# Binder mutations at an interface with a YokU family protein

The target is a YokU family protein from Bacillaceae.

Target sequence: MIERFECEWCGEEEAYRSRGPVFWELPDGSRAIEITGTPQVFCSGCGIVFTEEAVTIELEDQLLLIDTKPLGEKISYRDLMKIERKLKRNYFRFD

Starting minibinder sequence: SPLLRAQRRARRRFAAVLRVAFNMARRPEVEPRAMRLVLEKYDEAVAEIRRYGVPVSERDLRKFERNARRVGEKFGFDFVFEFLRR

Predicted starting complex, target first:
């Protein structure tokens, strides 16, 4: 049984957590990608789909720190979050 | 300062609404109620930006206009963004 809670958009107790596609503009504004299997909230009362703050922050941080040029139009959340970040600082490594 | 906090809150709220509007505009199927809620929340967020005099960069303005156009095309609405008209 899926736990339902109050939708912050319409106020009905029809929101629940799931996984599904979200559409995200790349940080440079050049294009959007579809990210499949993303943790998201869907409200069956009003149809709003959104990502909770923690997921939004992680996606935005990841997209800012990876090379996005090789990305296709569609990628899974799991695969996106596995991509190695470009902007590592050397002092993290002590070498 | 109370004003700085209000500006930060308005900016965060606007960014969140913009994020959701962008996602909803690209989805293949969207309930009419979702469309109306997105438009209502978007207008409210813009109103708060104006009320508190939150600076909006030219880059952000272009992003607003792209999103508004895409939402209008998807849902068949003519957006009225008077503060965005030049």
């Amino acid at each position: 049984m899926i736990e339902r809670f109050e939708c912050e958009w319409c106020g009905e107790e029809e929101a629940y957590r799931s996984r599904g596609p979200v559409f995200w503009e790349l940080p440079d504004g050049s294009r959007a990608i579809e990210i499949t299997g993303t943790p998201q909230v869907f409200c069956s009362g009003c149809g709003i789909v959104f990502t909770e703050e923690a997921v939004t922050i992680e996606l935005e941080d990841q997209l800012l720190l990876i090379d996005t040029k090789p990305l296709g139009e569609k990628i899974s959340y799991r695969d996106l979050m596995k991509i190695e970040r470009k902007l590592k600082r050397n002092y993290f490594r002590f070498d | 300062s109370p004003l700085l906090r209000a500006q930060r809150r308005a900016r965060r709220r606007f960014a969140a609404v913009l994020r959701v509007a962008f996602n909803m505009a690209r989805r293949p199927e969207v309930e009419p109620r979702a469309m109306r809620l997105v438009l209502e929340k978007y207008d409210e967020a813009v109103a708060e930006i104006r009320r508190y005099g939150v600076p909006v960069s030219e880059r952000d303005l272009r992003k607003f206009e792209r999103n508004a156009r895409r939402v209008g095309e998807k849902f068949g609405f003519d957006f009225v963004f008077e503060f965005l008209r030049r």

All structures and binding effects described here are predicted by computation, and none has been measured.

## 1. A34I

The mutation A34I, in binder helix 2, is predicted to impair binding. Ala34 lies against target Gly47 and Ile48, and its backbone hydrogen-bonds to that of target Cys46. Isoleucine keeps only the Ile48 contact, which suggests that its bulk holds the helix away from the target. The starting sequence remains the working design.

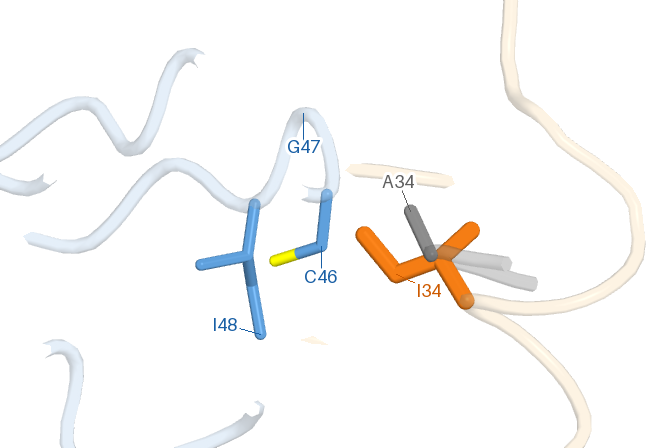
A34I beside target Cys46, Gly47 and Ile48, with the old side chain in gray, the new one in orange and target residues in blue. These views use one predicted model apiece and draw its polar contacts as dashes; only those that persist from model to model count as bonds in the text.

## 2. F22P

F22P, in helix 1, is far inferior by the score. Binder Phe22 rests on target Phe23, Trp24, Glu25 and Ala32, whereas proline only grazes Phe23. Some contacts form elsewhere, but binder Ala34 loses its backbone bond. Proline lacks the amide hydrogen that a helix needs, so a distorted helix may matter more than the missing ring.

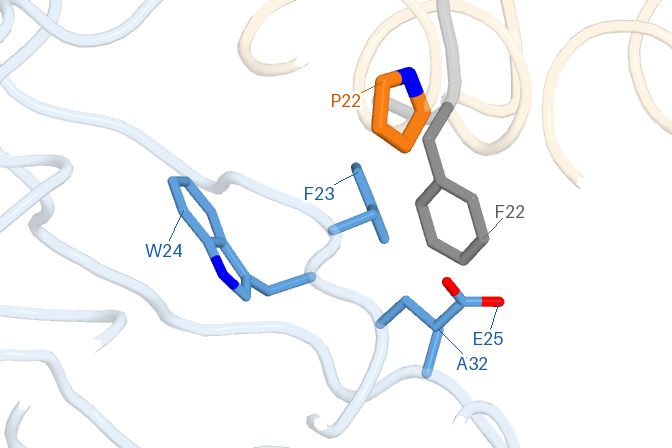
F22P with target Phe23, Trp24, Glu25 and Ala32.

## 3. V20R

Placing arginine in helix 1 through V20R is predicted to impair binding severely. Like valine, it touches target Trp9, and it also reaches Phe50. However, binder Met24 leaves target Val49, and binder Arg27 loses its hold on target Pro21 and Phe23. A long, charged side chain probably sits poorly among these nonpolar groups and unsettles its neighbors.

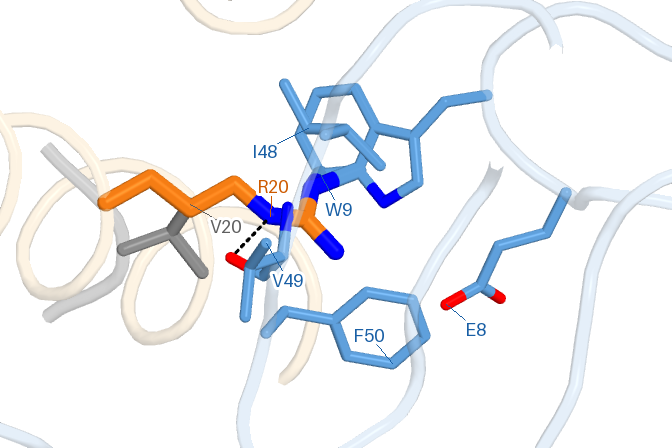
V20R near target Trp9, Ile48, Val49 and Phe50.

## 4. E31V

The loop mutant E31V is inferior by the score. Glutamate and valine alike merely brush target Cys46 and Gly47, although binder Met24 loses its contact with target Val49 in the mutant. The contacts at position 31 do not explain the result.

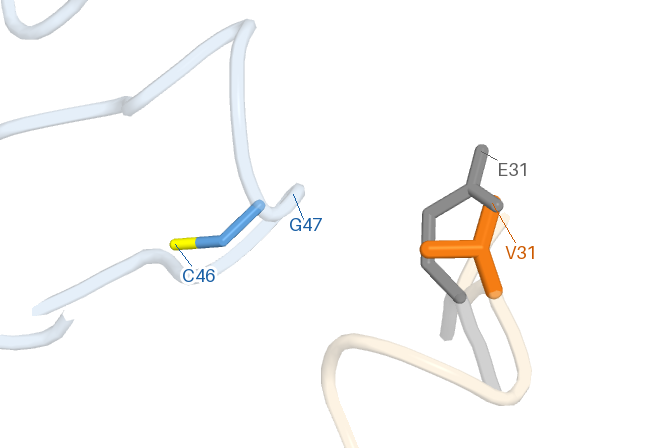
E31V next to target Cys46 and Gly47.

## 5. N23L

N23L, in helix 1, is predicted to impair binding greatly. Binder Asn23 sits against target Val22 and hydrogen-bonds to the backbone of target Phe23, in a strand. Leucine is similar in size, but its side chain cannot form hydrogen bonds, and the mutant has no reliable placement on the target. Loss of the amide is the likely cause.

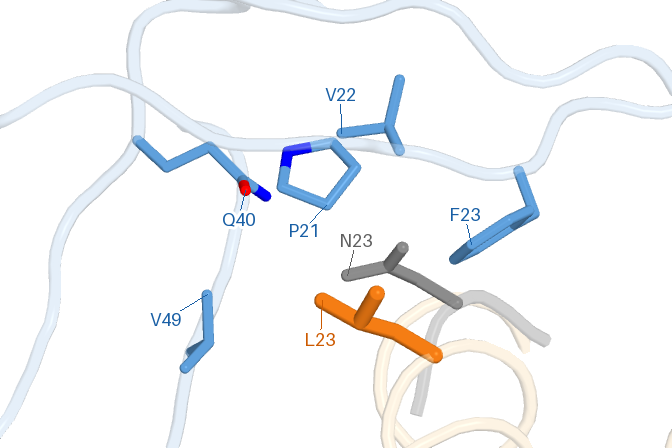
N23L with target Pro21, Val22, Phe23 and Val49.

## 6. F22N

With F22N, in helix 1, predicted binding is essentially unchanged, and the mutation is not kept. The broad contact of the phenyl ring shrinks to a glancing one with target Glu25. Gains elsewhere may compensate: binder Val17 meets target Trp9, binder Pro28 meets target Phe23, and binder Asn23 bonds to the backbone of target Val49. The ring thus appears dispensable, which supports helix distortion as the trouble with proline.

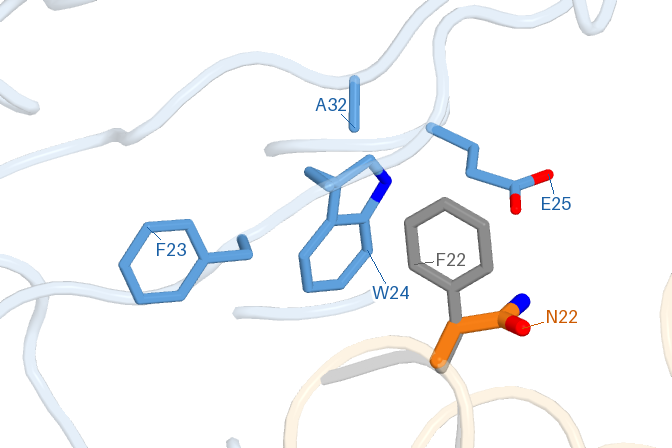
F22N facing target Phe23, Trp24, Glu25 and Ala32.

## 7. M24I

By the score, the helix 1 mutant M24I is inferior to the working design. Methionine reaches target Ile48 and Val49, while isoleucine hardly meets Ile48. Binder Arg27 also loses contact with target Phe23, and new contacts elsewhere do not make up the difference. A flexible, unbranched chain seems better able to reach this strand than a shorter, branched one.

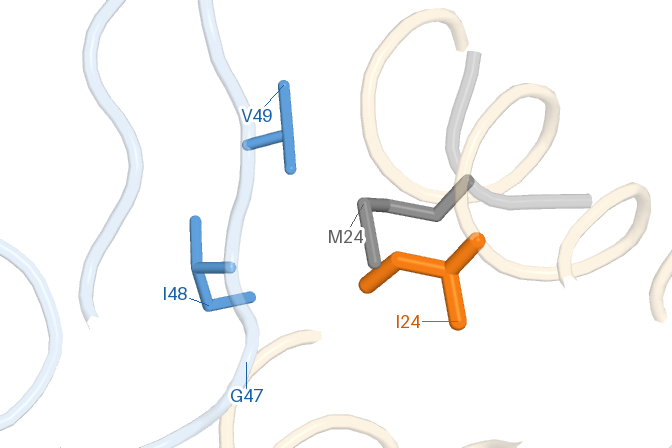
M24I alongside target Gly47, Ile48 and Val49.

## 8. V20L

V20L, in helix 1, is predicted to improve binding and enters the working design. Leucine keeps valine's contact with target Trp9 and extends to Ile48. Binder Val17 and Pro28 gain contacts and Asn23 bonds to the backbone of target Val49, though binder Ala34 loses its bond to target Cys46 and its contact with Ile48. Unlike arginine, leucine adds reach without charge, which plausibly suits this hydrophobic patch.

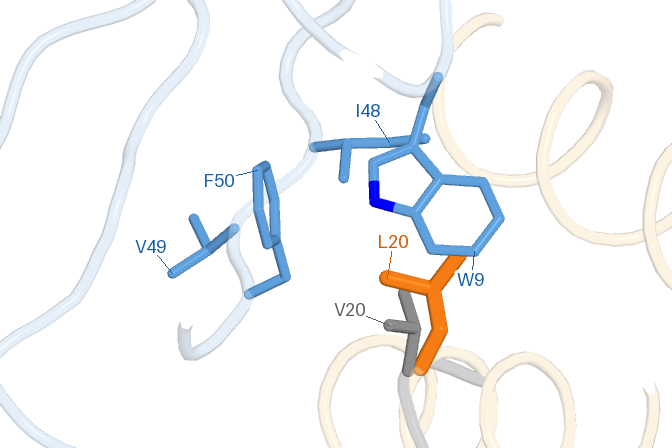
V20L with target Trp9, Ile48, Val49 and Phe50.

## 9. F22Y

Made in helix 1 of the design that now carries Leu20, F22Y is inferior by the score. Tyrosine retains the contacts with target Glu25 and Ala32 but gives up Phe23 and Trp24. The added hydroxyl may force the ring into an awkward position. Lost contact alone is an incomplete explanation, since asparagine touches less and is tolerated.

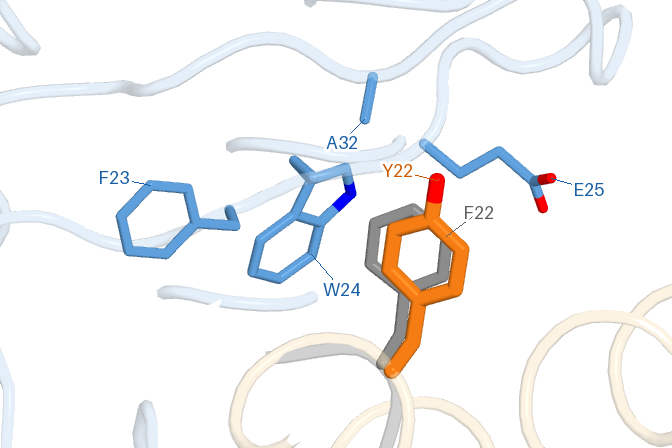
F22Y beside target Phe23, Trp24, Glu25 and Ala32.

## 10. N23W

The helix 1 mutation N23W is predicted to impair binding sharply. In the working design, Asn23 hydrogen-bonds to the target backbone at Phe23 and Val49. With tryptophan, no dependable bound arrangement emerges. The large indole presumably neither fits so close to the strands nor reproduces the amide's bonds.

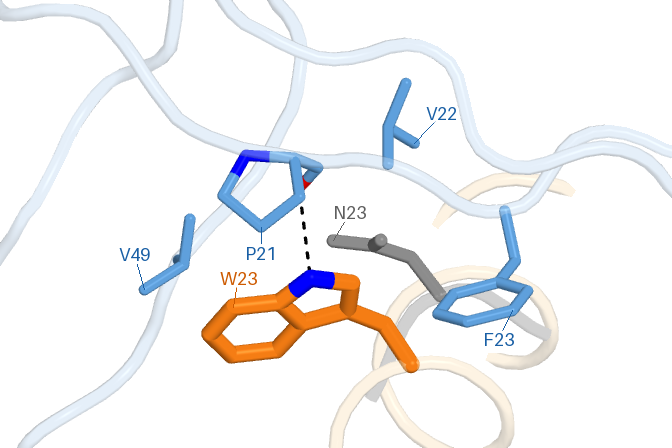
N23W near target Pro21, Val22, Phe23 and Val49.

## 11. N23F

N23F, at the same site, is far inferior by the score. A phenyl ring offers no substitute for asparagine's hydrogen bonds to the target backbone, and its bulk probably adds crowding. The modelled complex is too uncertain for new contacts to be assigned.

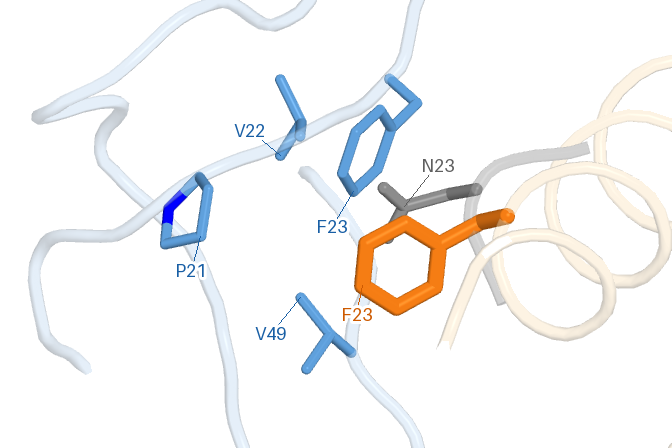
N23F with target Pro21, Val22, Phe23 and Val49.

## 12. R19W

R19W, in helix 1, is predicted to impair binding. Tryptophan preserves arginine's contact with target Trp24 and adds packing and a hydrogen bond with Glu60, while binder Arg12 forms a salt bridge with target Glu53. Binder Asn23, however, loses its bond to target Val49. The rigid ring may shift the helix, but the contacts give no clear reason for the net loss.

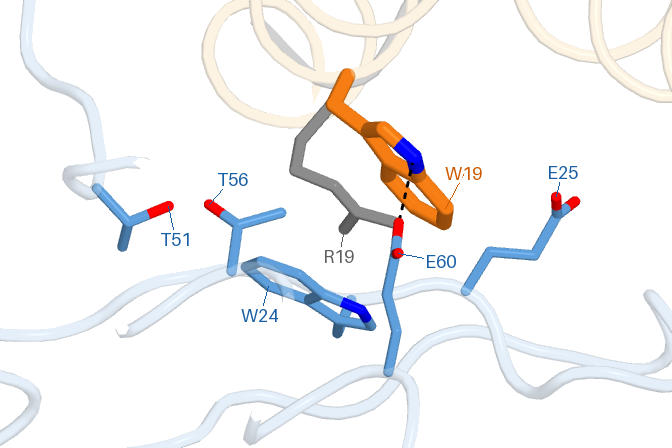
R19W among target Trp24, Glu25, Thr56 and Glu60.

## 13. N23I

The helix 1 mutant N23I proves far inferior by the score. Where asparagine bonds to the backbone of target Phe23 and Val49, isoleucine leaves the binder's position unresolved. Aliphatic and aromatic replacements fare alike, pointing to a need for the polar amide rather than simply a particular size.

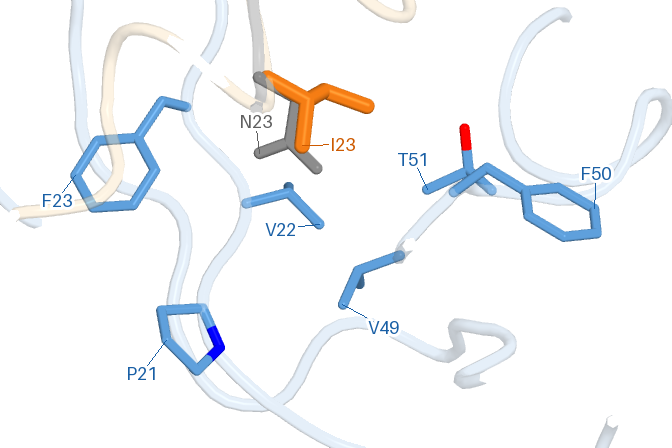
N23I superimposed on the working design's pose, with target Pro21, Val22, Phe23 and Val49.

## 14. A34Y

In helix 2, A34Y is predicted to impair binding. Ala34 of the working design touches only target Gly47, and tyrosine adds Ile48 and a hydrogen bond to the Val49 backbone. Binder Arg12 and Arg13 also gain polar contacts. Yet binder Asn23 loses its own bond to Val49, and binder Met24 parts from Ile48 and Val49. As with isoleucine, a larger residue here seems to disturb the fit around it.

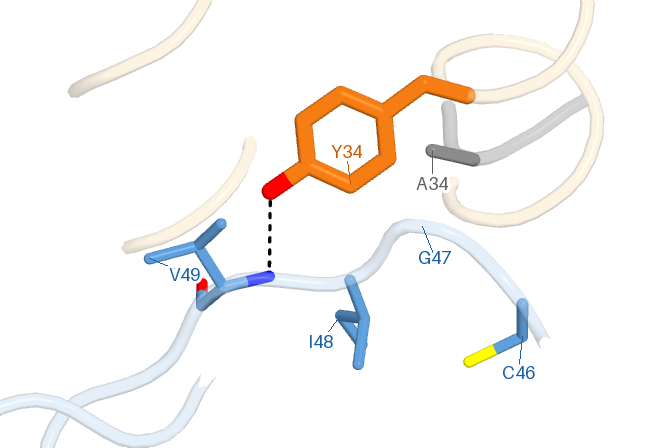
A34Y against target Cys46, Gly47, Ile48 and Val49.

## 15. L37V

L37V, in helix 2, is far superior by the score and joins V20L in the working design. Leucine touches target Cys10, Cys46 and Ile48, whereas valine lies against Trp9 and Ile48. Binder Ala16 now meets Trp9 too, binder Arg12 pairs with target Glu53, and binder Arg13 bonds to the backbone of target Glu8. In exchange, binder Asn23 loses target Val22 and Val49, and binder Met24 loses Ile48. The shorter side chain may let both helices settle around Trp9.

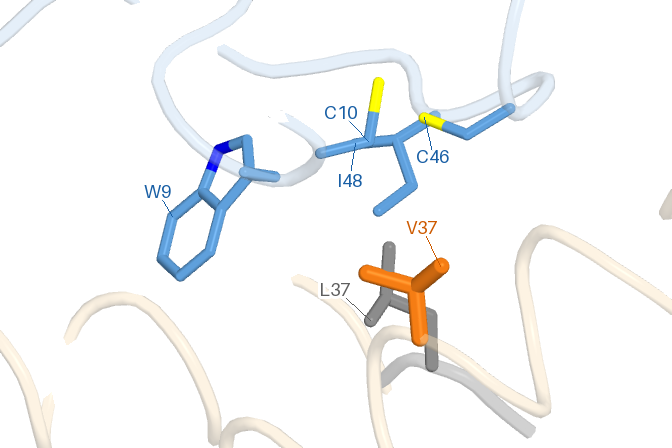
L37V with target Trp9, Cys10, Cys46 and Ile48.

## 16. R19K

R19K, in helix 1, leaves predicted binding about the same and is not adopted. Lysine rests on target Trp24 as arginine does and adds a salt bridge with Glu60. Either flexible cation seems to serve, perhaps because an exposed ion pair gains little over interaction with water.

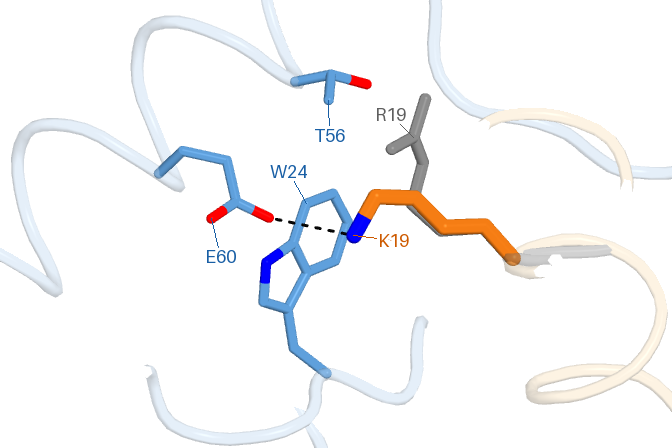
R19K near target Trp24, Thr56 and Glu60.

## The resulting design and what the target favors

The best design overall carries V20L and L37V and is far superior to the start by the score.

Final sequence: SPLLRAQRRARRRFAAVLRLAFNMARRPEVEPRAMRVVLEKYDEAVAEIRRYGVPVSERDLRKFERNARRVGEKFGFDFVFEFLRR

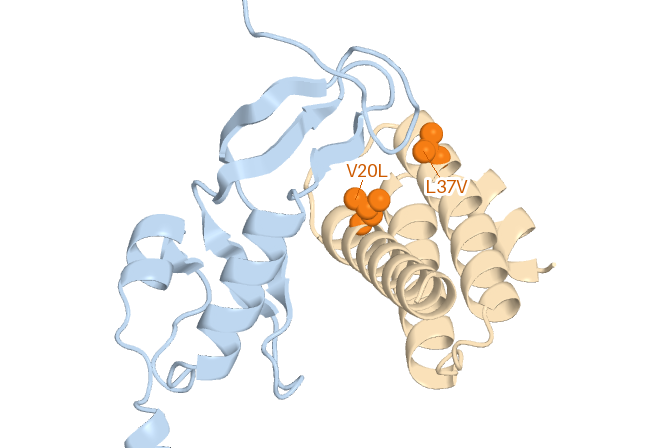
The whole final complex, with the target in pale blue, the binder in pale orange and the side chains changed by V20L and L37V as orange spheres.

The predictions favor a binder that covers target Trp9 and Ile48 with closely fitted aliphatic side chains: leucine at position 20, which also reaches target Phe50, and valine at 37. They strongly favor asparagine at 23, bonded to the backbone of target Phe23, and prefer a small alanine at 34, methionine at 24 and, for unclear reasons, glutamate at 31. Position 19 accepts arginine or lysine against target Trp24, and position 22 accepts phenylalanine or asparagine. Around this center, binder Arg12, Arg13, Arg33 and Lys63 form modelled salt bridges with target Glu53, Glu8, Glu12 and Glu25, respectively, though no mutant tests them directly.

The predictions weigh most heavily against hydrophobic replacements for binder Asn23, proline at 22 and arginine at 20. They also disfavor tyrosine at 22, isoleucine at 24 and bulky replacements at 19 or 34, even when these add contacts of their own.